Designing a minibinder against a cyanobacterial phage tail assembly protein

This site on a phage tail assembly protein from Cyanobacteriota poses a mixed chemical problem. Aromatic and aliphatic side chains lie beside charged residues and exposed backbone, so a binder has to cover greasy surface while compensating polar groups for the water they lose.

Target sequence: MDYTEFEFILPKGLVDRSGDIHRQGMMRLATGNDEILVQKDPRVRADPYYRILVNLSQVITHLGTLSSVTPQLLEQLFLIDLVYLQGFLNHINQQNGRLSPQGEF

Starting binder, a helical design of 86 residues: DEDEEEDEELEMYRRYLERMVRKLERIVEEDPDMDEDDFRYYLRRLAQIQEDIEESGFEDELREELKALDEMQDYLQEELAEAEQQ

Backbone model:
Amino acid sequence: MDYTEFEFILPKGLVDRSGDIHRQGMMRLATGNDEILVQKDPRVRADPYYRILVNLSQVITHLGTLSSVTPQLLEQLFLIDLVYLQGFLNHINQQNGRLSPQGEF
Amino acid sequence: DEDEEEDEELEMYRRYLERMVRKLERIVEEDPDMDEDDFRYYLRRLAQIQEDIEESGFEDELREELKALDEMQDYLQEELAEAEQQ
């Protein structure tokens, strides 16, 4: 499963500034290095709730036709889509040998 | 621990809403160059946030935040209407 990407479809979709809706995307498994980079991000240190956006921006490899998946782009998500993505990440990590349900990886 | 997870989810909604409302207030009060497309964009963002709250099951817990969003929506709708007359 190394470098395997998992397809997801957002319940509502990211509405970009032009009004276009992006629902389909790809996500890879999170790594320990991703966690280290998230905790070192100055925006996460200043605002722990921004951590979710940074974490997802590192593992989402593709979202619709958008050129770059950044934390600022993910701020435009419906919150139900954000919760979905966090749950999706946890799910694929559990199915692929990540056995700590409390760790959230 | 289901209670802790639900409390954390509600706090995430509250923090996100507080941040978005403060951001929009500053943009509206301090950015005189907003145009019609900017007002439409922020109105769409407000509608998305309101829909999120209504579907979250936390509508009662977030009542004050919803009131602030309604006031901002009214203001932006008035600004958009004025911009369209120009």

The binder's first helix lies against target Y49, I52 and L79. Its second runs from target R17 past Q76 and F78 to K12. All structures and binding effects here are computed, and none is measured. Each trial modifies the parent sequence, meaning the best design so far.

1. E9Y in the first helix, with Y41H and D52G in the second, makes predicted binding weaker. In the parent, binder E9 only grazes target V83, Y41 rests on target R17, and D52 lies against target F78 and L79 while hydrogen bonding to the backbone of L79 and I80. The variant cannot be placed reliably. Glycine removes the carboxylate and tends to loosen helices, which could explain the loss, but its effect is not isolated.

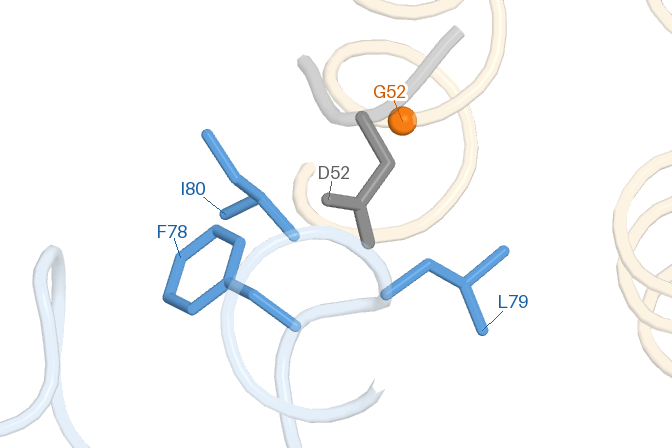
D52G overlaid on the parent's pose near target F78, L79 and I80, with the old side chain gray, the new residue orange and target residues blue. In every panel, a dashed line is a polar contact in that particular model; the description keeps to bonds found in a majority of the models.

2. With E11A in the first helix, predicted binding is essentially unchanged. The glutamate leans on target Y49, whereas alanine makes no lasting contact, so that packing appears dispensable. The starting design remains the parent sequence.

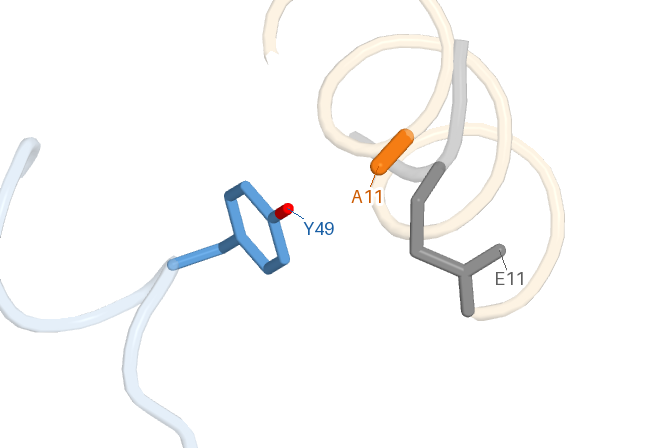
E11A beside target Y49.

3. The modelled interaction gets weaker with M12F, R15H, Y16D and Q48F. The original binder residues contact target I52, Y49, L79 and F78, respectively, and Y16 also hydrogen bonds to the backbone of target E75. Putting aspartate against nonpolar surface is a plausible cost, although four replacements and no dependable pose leave the cause open.

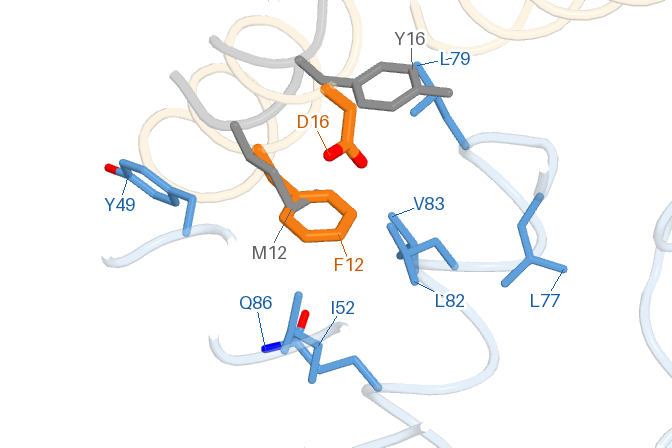
M12F and Y16D with target residues including Y49, I52, L79 and L82.

4. Combining R19Q, D38M and Y41I gives weaker predicted binding. Binder R19 forms a salt bridge with target D47, while binder D38 pairs with target R17 and Y41 packs against that same arginine. The variant's placement is uncertain, but neutral side chains cannot preserve either ion pair, which may account for the result.

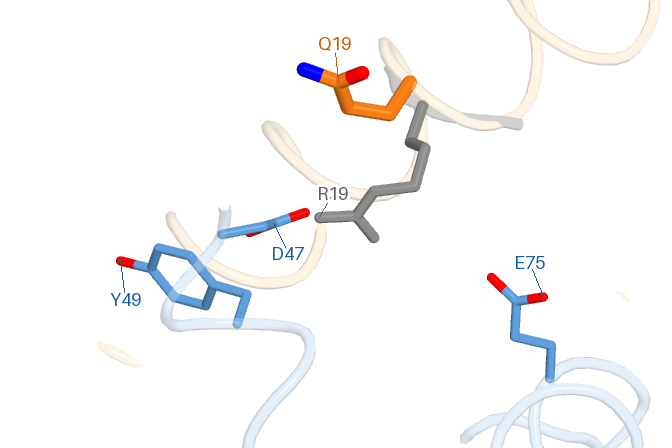
R19Q overlaid on the parent's pose near target D47, Y49 and E75.

5. Predicted binding is weaker with R15H, D38Y and Q48E. These replace the binder's contact with target Y49, its salt bridge to R17 and its packing against F78, and no convincing complex emerges. Losing the ion pair or bringing a charge beside phenylalanine could each be unfavorable.

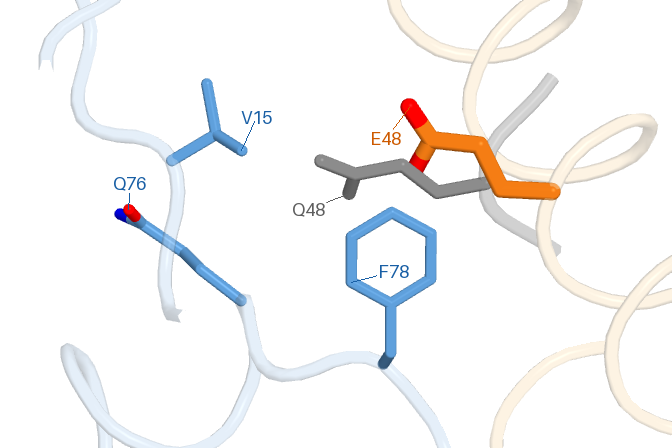
Q48E with target V15, Q76 and F78.

6. E51D, in the second helix, makes the modelled interaction much stronger and is carried forward. Glutamate packs against target K12 and forms a salt bridge with it; aspartate, one methylene shorter, merely brushes target F78. Binder R15 also loses its packing on target Y49, and binder D52 its hydrogen bond to the target I80 backbone. These changes are mostly losses and do not explain the gain.

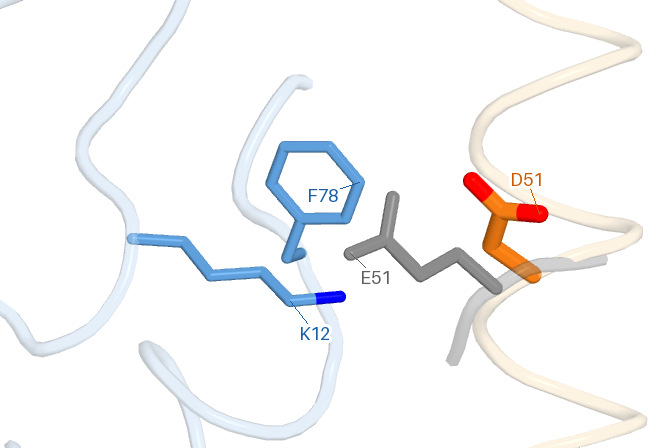
E51D with target K12 and F78.

7. With E9M alone, predicted binding is much weaker. Binder E9, early in the first helix, has no persistent target contact in this parent, yet the methionine variant has no reliable pose. The contacts offer no explanation.

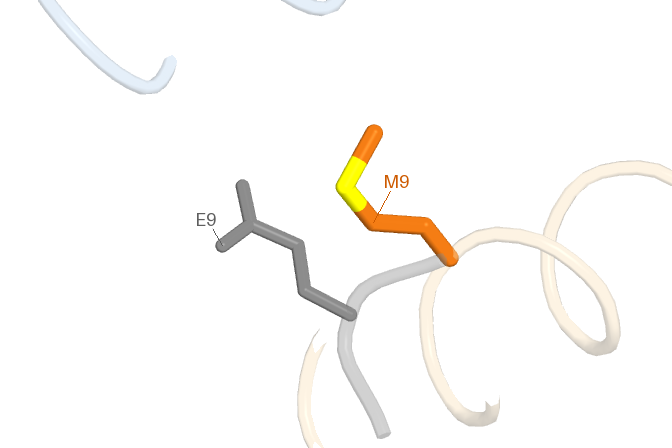
E9M overlaid on the parent's pose, with no target residue near enough to draw.

8. D51E, D52N and E79Q together weaken the modelled interaction. Binder E51 regains the salt bridge to target K12 and packs against F78, while N52 keeps aspartate's contacts with target F78 and L79. Binder position 79, in the third helix, makes no steady contact either way. The first helix gains some packing, but its Y16 leaves target Y49. That shift or the lost charge at binder position 52 might matter; the trial cannot separate them.

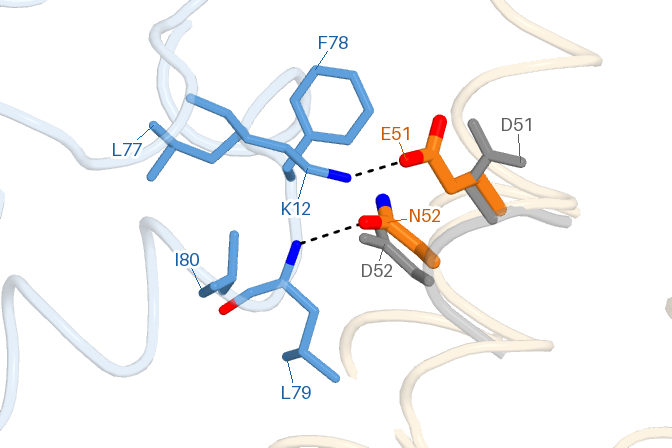
D52N and D51E with target K12, L77, F78, L79 and I80.

9. The single replacement M12L makes predicted binding much weaker. The binder's methionine sits against target I52, and with leucine the complex is poorly defined. A branched, less flexible side chain may fit badly there, at least with the neighboring binder residues as they stand.

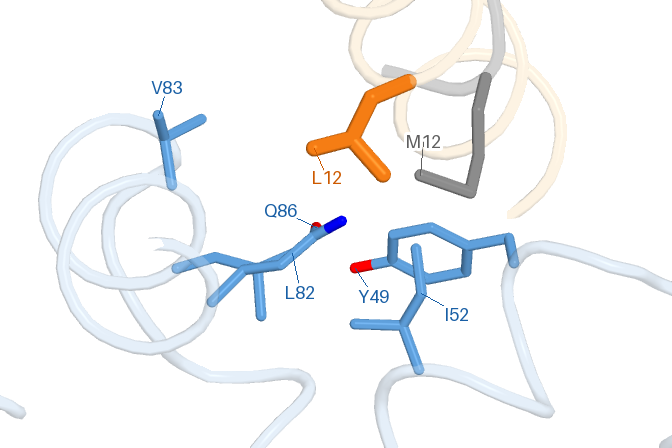
M12L with target residues including Y49, I52 and V83.

10. The modelled interaction gets much weaker with Y16I. In this parent, the first-helix tyrosine nestles against target Y49, L53 and L82 and hydrogen bonds to the E75 backbone. No trustworthy pose is found for isoleucine. It is hydrophobic but lacks the ring's reach and hydroxyl, suggesting that nonpolar character alone is insufficient.

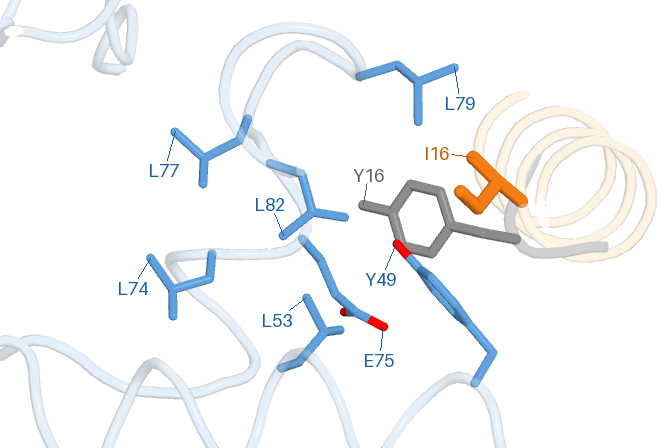
Y16I with target residues including Y49, L53, E75 and L82.

11. Y13I, L17M, Y41E and Q48F leave predicted binding much weaker. In the parent, binder Y13 covers target L79 and V83, and binder L17 also meets L79. On the second helix, Y41 and Q48 rest against target R17 and F78. Both contacting helices change at once and the variant cannot be positioned with confidence, so no single replacement can be blamed.

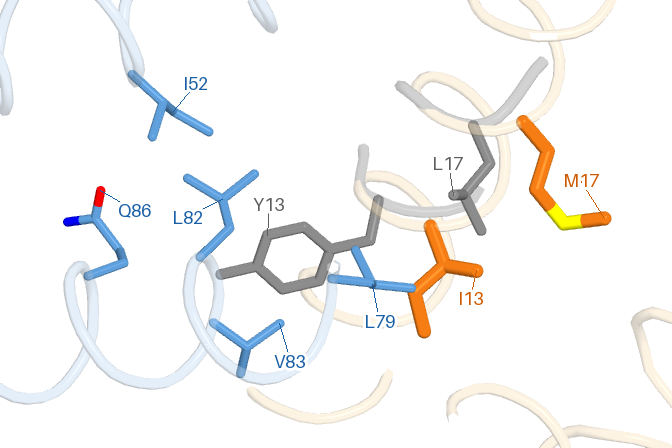
Y13I and L17M with target residues including L79, L82 and V83.

12. For Y16D alone, predicted binding is much weaker. A short, charged side chain replaces the ring that contacts target Y49, L53 and L82, and the binding geometry becomes uncertain. Burying a carboxylate is costly, but since isoleucine also fares badly, loss of the tyrosine's packing and hydrogen bond is the likelier common cause.

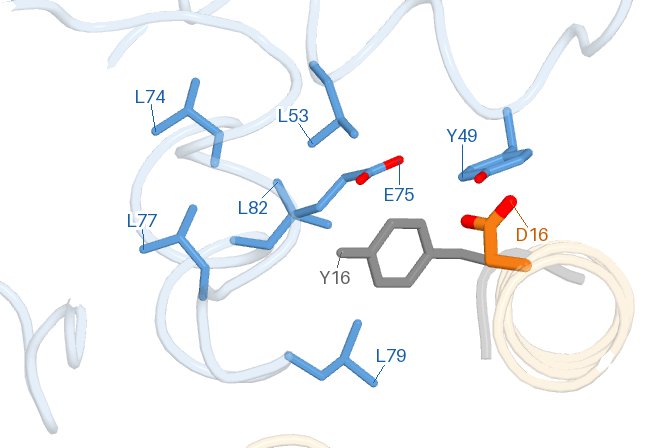
Y16D overlaid on the parent's pose near target Y49, L53, E75 and L82.

13. With E9M, E11A, M12L and Y13Q, the modelled interaction gets stronger, and all four enter the parent sequence. Binder M9 now reaches F105, the target's last residue, while A11 has no lasting contact. Binder L12 trades methionine's packing on target I52 for glancing contacts with Y49 and G103 to F105. Binder Q13 keeps contact with target L79 and V83 and adds F105. E9M and M12L are each strongly unfavorable alone, so context matters. Perhaps removing the bulky tyrosine lets the target's tail settle against this helix, though Y13Q is not tested separately.

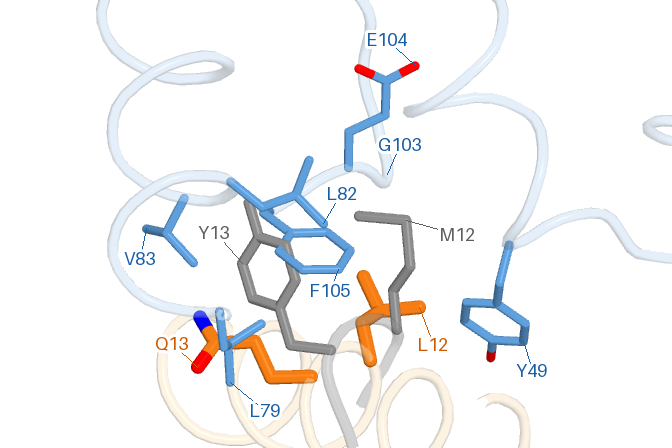
Y13Q and M12L with target residues including Y49, L79, V83 and F105.

14. Q13M, L17P, D51E and D52N make predicted binding much weaker. In the parent, binder Q13, L17 and D52 all meet target L79, and D51 skims target F78. The variant yields no dependable pose. Proline within the first helix is a natural suspect because it interrupts backbone hydrogen bonding, but D51E and D52N also appear together in the weaker variant of trial 8.

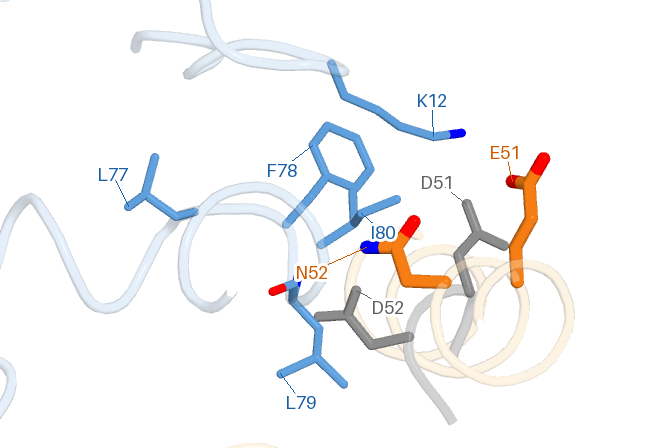
D52N and D51E with target K12, L77, F78, L79 and I80.

15. The modelled interaction is much weaker after L12V, K23R, R44I and R45L. Binder V12 packs against target F105, and R23 preserves lysine's salt bridge to target E75. The clearer losses are on the second helix, where R44 contacts target V15 and hydrogen bonds to the backbone of D16 and R17, and R45 bonds to the backbone of target E75 and Q76. In their place, I44 makes no sustained contact and L45 only grazes Q76. Aliphatic side chains cannot donate these hydrogen bonds, which probably contributes.

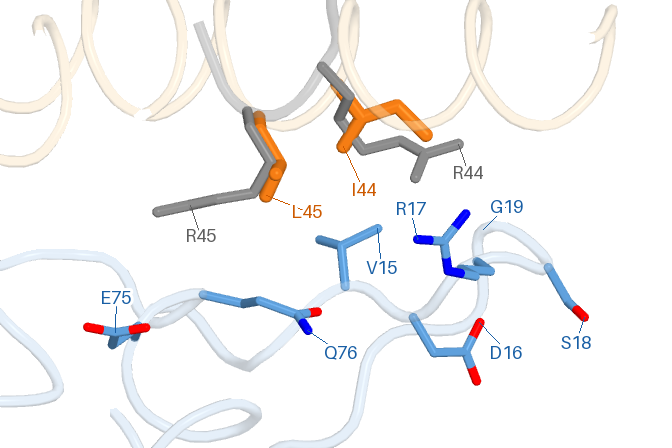
R44I and R45L with target residues including V15, D16, R17, E75 and Q76.

16. L17I, Q48R, D51E and D52S give much weaker predicted binding. Binder I17 still meets target L79, R48 lies against target V15 and F78, and E51 pairs with target K12. Binder S52 retains the hydrogen bond to the target L79 backbone but loses the packing on F78 and L79. Although binder Y16 gains contacts, R44 comes off target V15 and R45 loses its backbone hydrogen bonds. A poorer seating of the second helix is one possible reading.

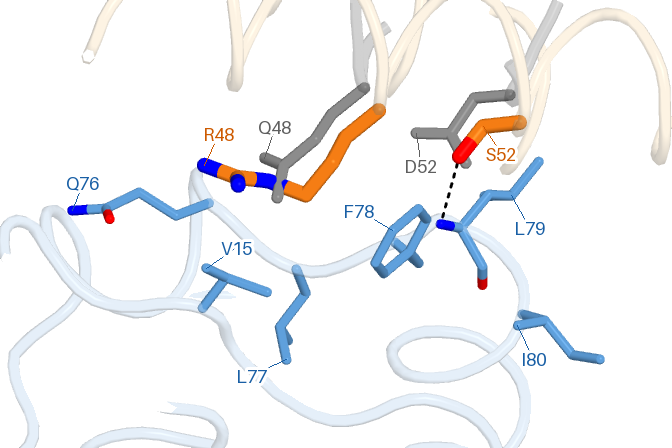
D52S and Q48R with target residues including V15, Q76, F78 and L79.

17. Predicted binding is stronger with I49Y, D51E and R63P, and all three are kept. The binder's new Y49 lightly touches target E75, where isoleucine has no steady contact. Binder E51 restores the salt bridge to target K12 and packs against F78, while position 63 in the third helix has no regular target contact before or after. Binder Y16 gains packing on target L53, and Q48 bonds to the target Q76 backbone as R45 loses its bonds to E75 and Q76. The gains may outweigh that loss, but no replacement can take the credit alone.

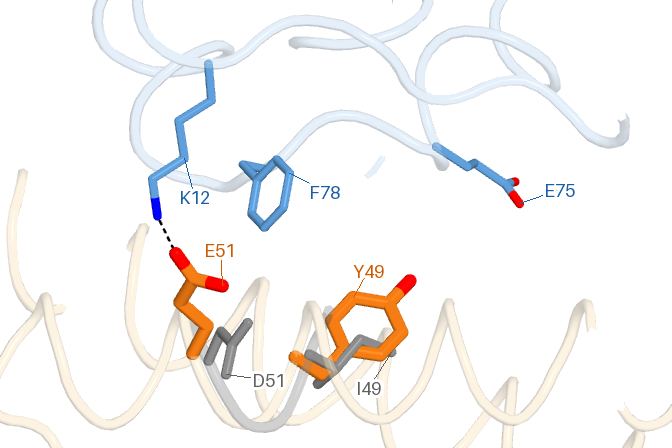
D51E and I49Y with target K12, E75 and F78.

The best design overall comes from trial 17: DEDEEEDEMLALQRRYLERMVRKLERIVEEDPDMDEDDFRYYLRRLAQYQEDIEESGFEDELPEELKALDEMQDYLQEELAEAEQQ

It differs from the start by E9M, E11A, M12L, Y13Q, I49Y and R63P, with position 51 back at glutamate. Its predicted binding is much stronger than the starting design's, and its interface is modelled with confidence.

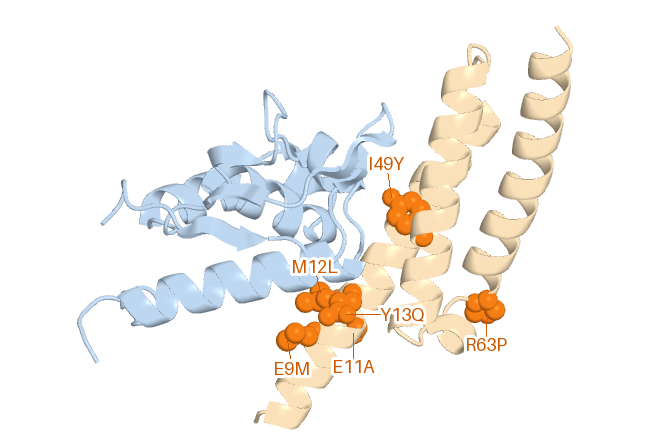
The whole final complex, with the target pale blue, the binder pale orange and side chains that differ from the start as orange spheres.

The predictions favor a binder that covers the target's nonpolar patch and surrounds it with polar contacts. On the first helix, the clearest preference is tyrosine at position 16, against target L53 and L82; isoleucine and aspartate are both strongly disfavored. Binder Q13 and L17 cover target L79, and binder L12 and R15 meet target Y49. Methionine at 9 and leucine at 12 are favored only in the combination with A11 and Q13.

On the second helix, where the evidence comes mostly from combined replacements, the favored designs keep arginines at 44 and 45, facing the target's D16 and R17 backbone and Q76. They also keep Y41 against target R17, Q48 against F78, and D52 at the L79 backbone. Complementary charges complete the final interface: binder R19 with target D47, K23 with E75, D38 with R17, and E51 and E55 with K12. Position 51 can take either acid, depending on context. The predictions argue against removing these charge pairs, making both arginines aliphatic, shrinking or neutralizing D52, or putting proline in the contacting stretch of the first helix.